Q: What surface does the binder cover? The target is a Flavobacteriaceae lipoprotein: MKKIITTFVILLSLSSCSISTYYAQDETAATTPTTQENIKLYTNNVEQKYTVLGSIAIDAVGNTQSAEKFLKKKAAKIGADAIIYCKLNKLNSFSQRTGISGVAIKYN

The starting minibinder is: GIYIREVIAEPPEELSPLFRFIQESVSLYKGKDIDVFVWLENGRLKITIVADDEQVATKIKDAVEKYLAQ

Computed backbone of the complex, before any changes:
């Protein structure tokens, strides 16, 4: 229990900055970056056929618009066309941190 | 204390407008500690609002429900 609590405290300390993660599926190609302004965050699946690039997330200092911008920027760099199954992992007014995650996809 | 409210609704297609609305709603209550979580559960949108003020939690719940009912 104390090791778990200590690890949690260390992780909280590291989260004082904006942190983004991307977990590529094995088939992630080196892709040409896409345009971040075109990337939409969908609640559910989409009807267009696609290839899953991987899981993507952001935990950022700032509001939801700032976090979305950073998330879309990261997604565009890996070549995503959209992010599906998105969720708001955290919107905390006291800490002013916003967490958004989803599945980055590329349309076929 | 901690006050929890929940909204369950049909999911919108895109989440960005909802996230913006939630941010705007939360921003009305300066000095209050508010958490909001949004995810898809069993094909339905679930929103959990946690606040240190009961009226704030309820008012945000009501606003989000009204937004999603449009």

A: It covers a strand edge, nearby loops and part of a helix. The binder's second strand pairs with the target's Leu88 to Ser93 stretch, its first helix lies against the target, and the preceding loop follows target residues Lys40 to Thr43. Nothing here is measured: all structures and effects on binding are model predictions.

Q: The first trial changes the binder with Gln23His and Phe37Leu. Helical Gln23 touches target Asn63 and Thr64, hydrogen-bonding to Thr64's backbone; strand residue Phe37 touches target Asn89 and Lys90. Better binder, worse, or equivalent?

A: Far worse, by prediction. His23 keeps both neighbors but loses the hydrogen bond, and Leu37 loses Lys90. The missing bond may matter, but neither change is isolated.

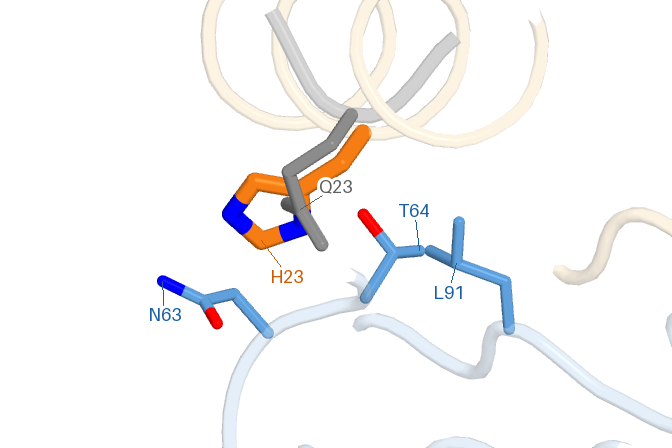
Gln23His near target Asn63, Thr64 and Leu91, with the old side chain gray, the new orange and target residues blue. In every panel, a dashed line is a polar contact in that particular model; a bond that most other predictions lack is treated as absent in the text.

Q: Next come Glu13Lys and Val38Ala. Loop residue Glu13 touches target Tyr42 and bonds through its backbone to Thr43; Val38 pairs backbones with target Leu88 and rests against it. Would this beat the reference, the best design so far?

A: Most likely, yes, so both carry forward. Each keeps its contacts, while binder Asp33 gains a hydrogen bond to target Asn92. That does not clearly explain the gain or assign the credit.

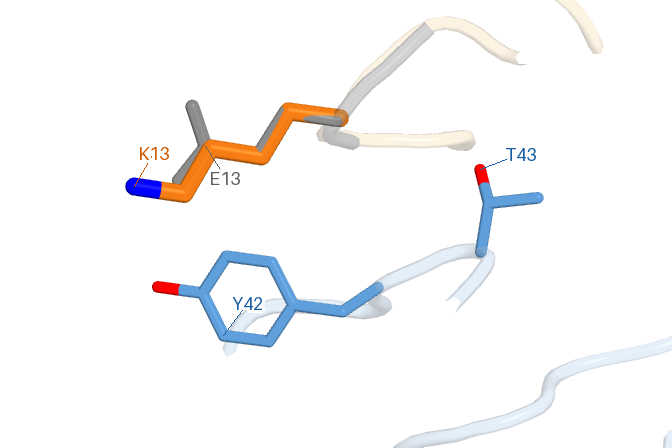
Glu13Lys beside target Tyr42 and Thr43.

Q: Loop residue Lys32 bonds through its backbone to target Ser93. Is the binder worse after Lys32Tyr?

A: No, it is predicted to bind about the same. The bond persists, presumably because it needs no particular side chain.

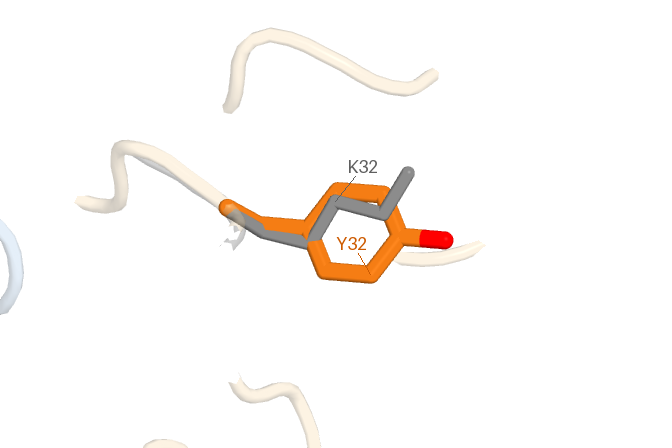
Lys32Tyr, with no target residue close enough to draw.

Q: Phe37 still lies against target Asn89 and Lys90. Is binding lost with Phe37Glu?

A: No, predicted binding is gained, and this becomes the reference. Glu37 only grazes target Leu88 and Asn89, while binder Phe19 regains contact with target Thr64 and Gln23 reaches Leu91. A negative charge may suit the nearby target Lys87 and Lys90, though no salt bridge appears.

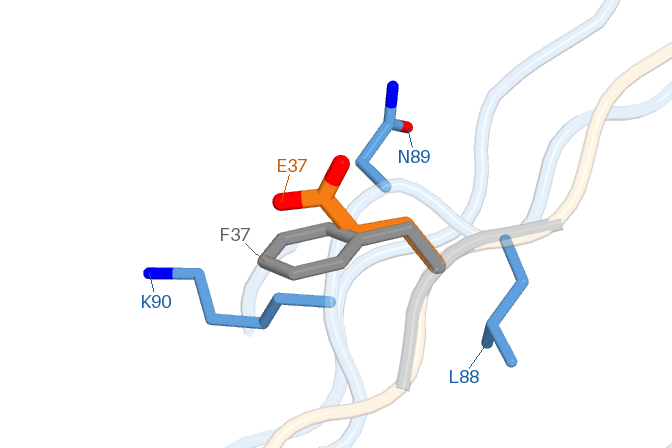
Phe37Glu near target Leu88, Asn89 and Lys90.

Q: Evaluate Asp35Thr with Ala38Phe. On the binder's strand, Asp35 hydrogen-bonds to target Asn92, and Ala38 pairs with Leu88.

A: A worse binder, in the model. Both bonds survive, Thr35 adds target Lys90, and Phe38 touches Lys87 and Leu88. However, binder Ile22 and Gln23 lose target Leu91. The ring may displace the helix, though Thr35 could also be responsible.

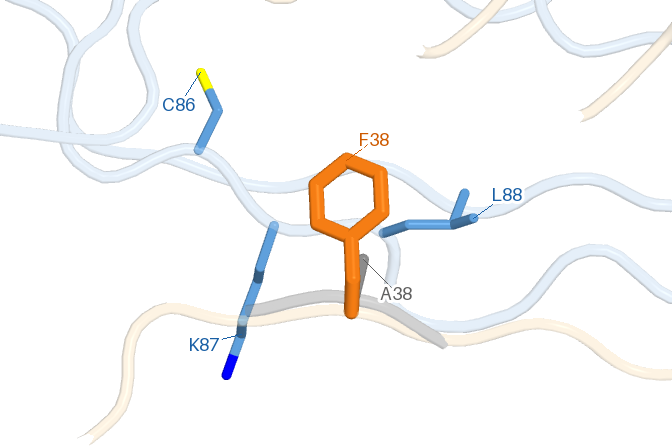
Ala38Phe beside target Cys86, Lys87 and Leu88.

Q: Tyr67, in the binder's second helix, has no lasting target contact. If built, would Tyr67Trp beat the reference?

A: Probably not; they'd be even. Tryptophan also stays off the target, which likely explains the tie.

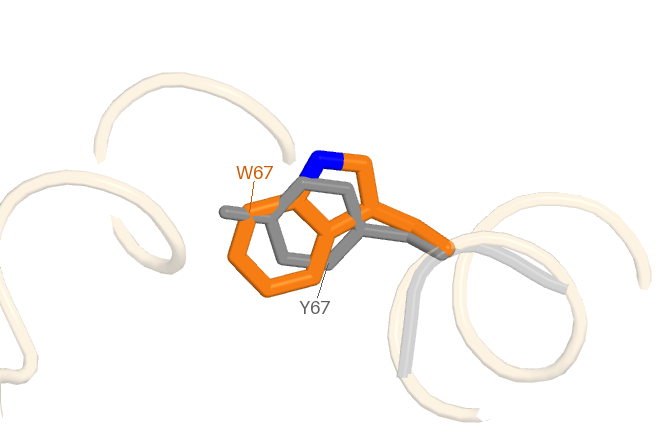
Tyr67Trp, with no target residue near enough to show.

Q: Lys32Tyr returns on the newer reference, where Lys32's backbone still bonds to target Ser93. Is it worse?

A: No, modelled binding is about the same. Again the backbone bond remains and the ring adds no contact.

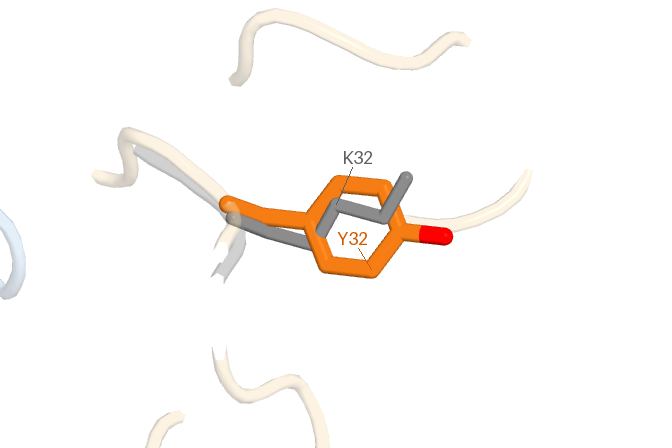
Lys32Tyr, without any target residue in drawing range.

Q: Lys13 touches target Tyr42 and bonds to Thr43; Leu40, on the binder's strand, touches target Asn44 and Tyr85. Is binding lost with Lys13Phe plus Leu40Gln?

A: Yes, predicted binding declines sharply. Phe13 adds target Val46 but drops one bond to Thr43. Gln40 touches Thr43 and hydrogen-bonds to Asn44 but leaves Tyr85. Either loss could contribute, as could exposing a greasy ring at 13.

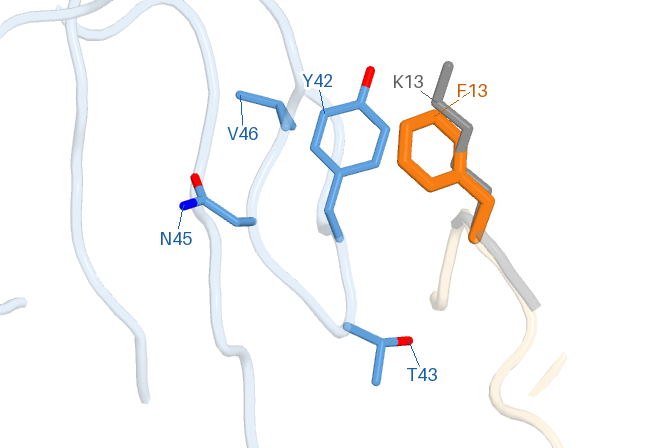
Lys13Phe near target Tyr42, Thr43, Asn45 and Val46.

Q: Leu15, in the first helix, pairs backbones with target Leu41 and touches Tyr42, Thr43 and Cys86. Is Leu15Val better, worse, or equivalent?

A: Better, by prediction, and it becomes the reference. Val15 keeps the backbone bond and trades contact with Tyr42 for Leu41, while binder Phe19 reaches target Lys87. The shorter hydrophobic side chain may fit this spot more snugly.

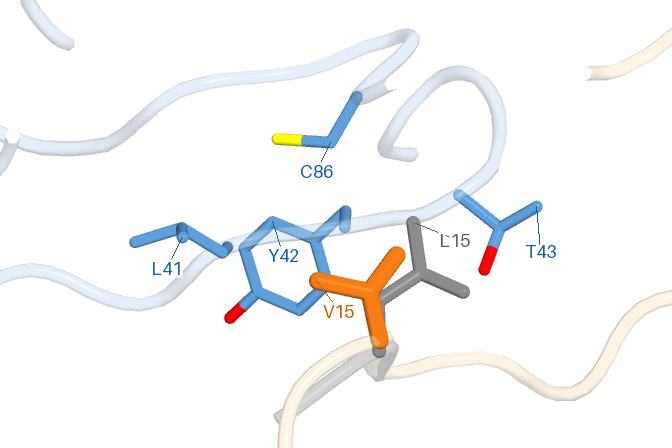
Leu15Val among target Leu41, Tyr42, Thr43 and Cys86.

Q: Asp35 now only brushes target Lys90, Leu91 and Asn92. Would an Asp35Ser variant beat the reference?

A: Probably not; they are expected to be even. Serine just skims Leu91 and Asn92, so one marginal contact seems to replace another.

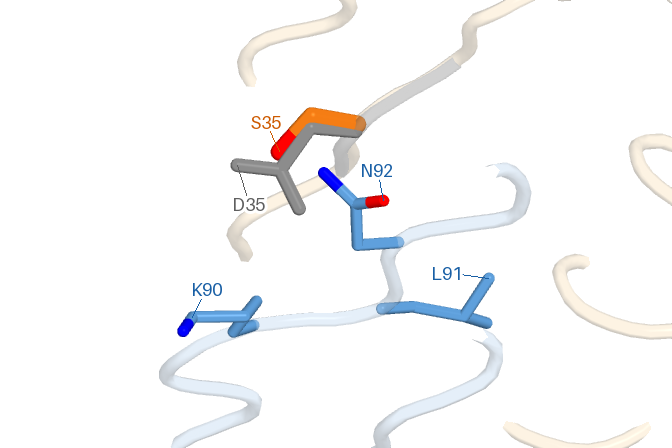
Asp35Ser near target Lys90, Leu91 and Asn92.

Q: Loop residue Asp33 leans on target Phe94. Is the binder worse after Asp33Met?

A: No, it is computed to bind about the same. Methionine also meets Phe94, suggesting this contact does not reward extra hydrophobicity.

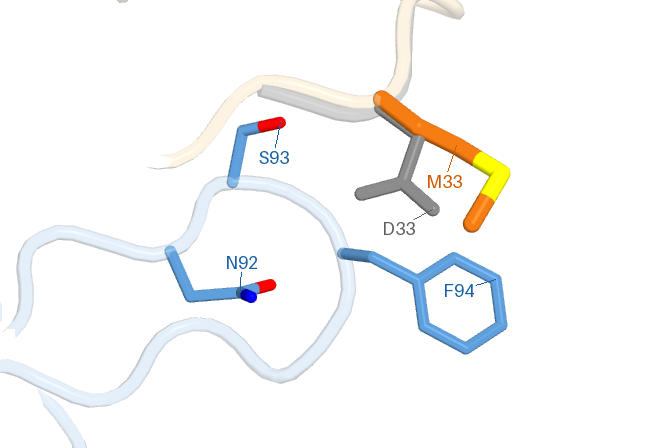
Asp33Met near target Asn92, Ser93 and Phe94.

Q: Leu40 sits against target Asn44 and Tyr85. Is binding lost with Leu40Phe?

A: No, the prediction is that it's preserved. Phenylalanine keeps both and adds Thr43, so either hydrophobic shape appears to fit.

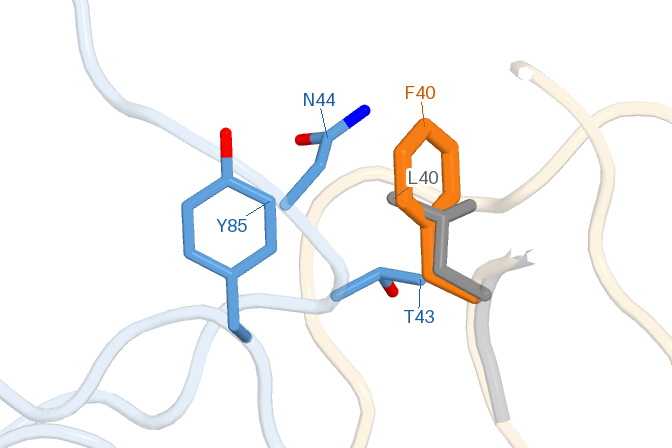
Leu40Phe beside target Thr43, Asn44 and Tyr85.

Q: Evaluate Ile34Thr, at a strand position whose backbone bonds to target Ser93.

A: Equivalent, in the model. Threonine adds a side-chain hydrogen bond to Ser93, but binder Val26 loses target Leu91. These may cancel, or the new bond may merely replace one to water.

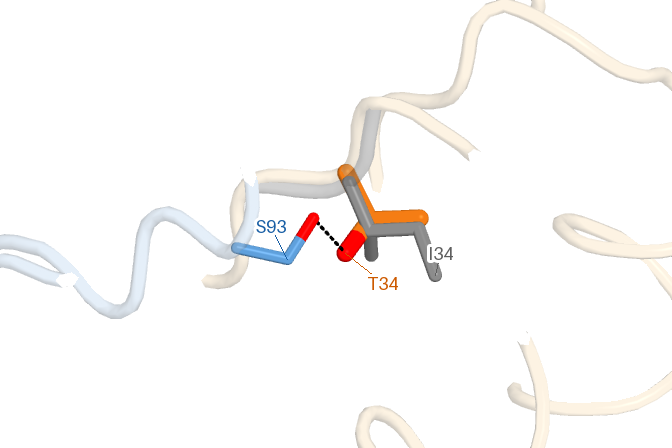
Ile34Thr beside target Ser93.

Q: Strand residue Trp39 lies along target Lys87. Would Trp39Tyr, if made, beat the reference?

A: Probably not; a tie is predicted. Tyrosine keeps the contact, and either aromatic face can plausibly cover a lysine.

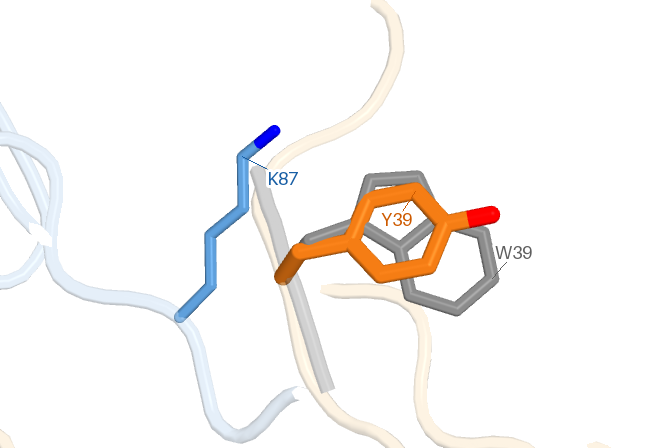
Trp39Tyr against target Lys87.

Q: Loop residue Pro11 touches target Thr43. Is the binder worse with Pro11Tyr?

A: No, it should bind about the same, by prediction. Tyrosine adds contact and a hydrogen bond with target Asn44, while binder Leu40 loses Tyr85, perhaps offsetting that.

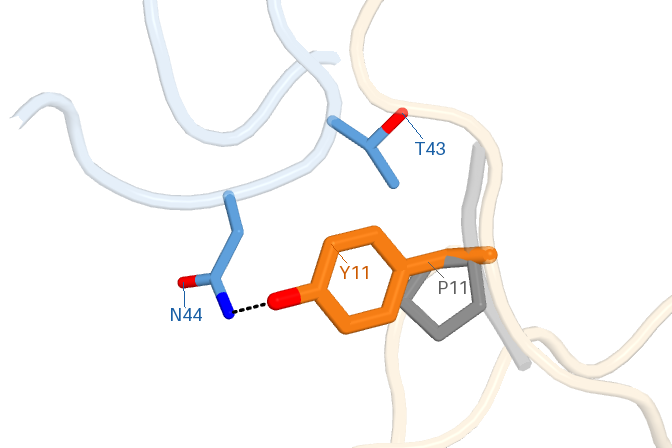
Pro11Tyr near target Thr43 and Asn44.

Q: Binder Ser27 and Lys66, one in each helix, make no persistent target contact. Is binding lost with Ser27Asp and Lys66Glu?

A: No, modelled binding is preserved. Neither new residue engages the target, so the added negative charge is probably too remote to matter.

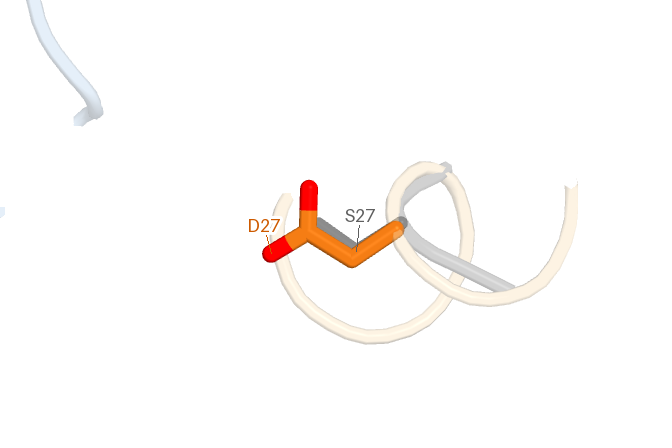
Ser27Asp, with no target residue close enough to appear.

Q: Ala38 pairs backbones with target Leu88. Is Ala38Gln better, worse, or equivalent?

A: Equivalent, as computed. Glutamine keeps the pairing and hydrogen-bonds to target Cys86's backbone, but binder Phe19 loses Lys87 and Ile22 loses Leu91. Gains and losses may balance.

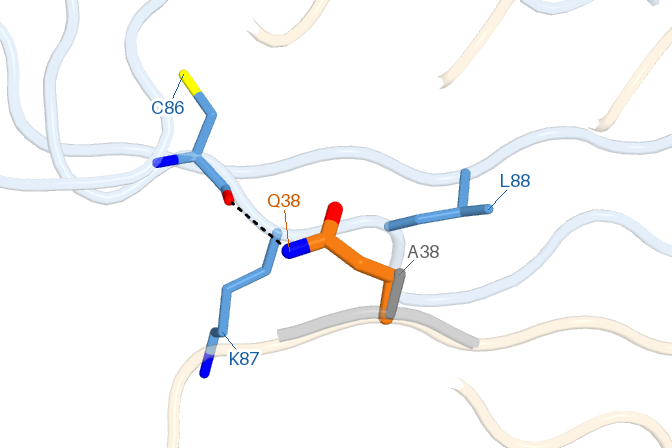
Ala38Gln beside target Cys86, Lys87 and Leu88.

Q: Which design is best overall?

A: The one carrying Glu13Lys, Leu15Val, Phe37Glu and Val38Ala, predicted to bind far better than the start, with a confidently modelled interface: GIYIREVIAEPPKEVSPLFRFIQESVSLYKGKDIDVEAWLENGRLKITIVADDEQVATKIKDAVEKYLAQ

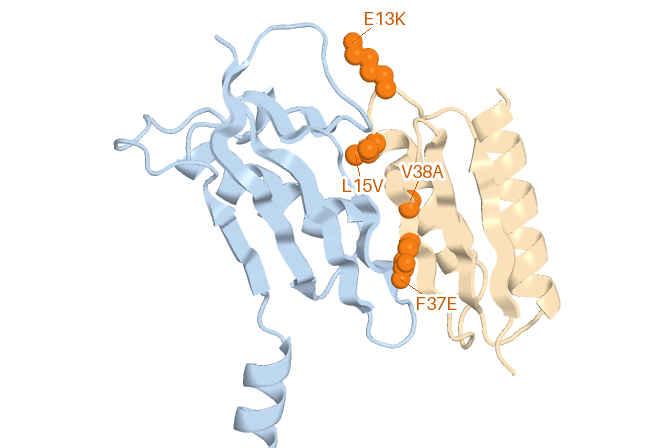
The final complex, with the target pale blue, the binder pale orange and side chains differing from the start as orange spheres.

Q: What does this target want from a binder?

A: The predictions favor a frame of backbone hydrogen bonds: binder 34, 36 and 38 to target Ser93, Leu91 and Leu88, and binder 13 and 15 to target Thr43 and Leu41. Within it, binder Phe19 covers target Thr64, Lys87, Leu88 and Ile100, and binder Ile22, Gln23 and Val26 gather around target Leu91. Binder Ser16 and Gln23 hydrogen-bond to target Glu68 and Thr64. Of these side chains, only Gln23 is varied, so the others' importance is inferred from structure.

The clearest predicted preferences are compact valine at 15 and glutamate over phenylalanine at 37. Lysine at 13 and alanine at 38 help as a pair, though glutamine serves equally at 38. Either aromatic tried works at 39, and leucine or phenylalanine at 40. The single changes at 11 and 32 to 35 make little difference.

The predictions argue against the pairs His23 with Leu37, Thr35 with Phe38, and Phe13 with Gln40, without singling out either member. They also caution against chasing extra hydrogen bonds, since those added at 11, 34 and 38 bring no predicted gain.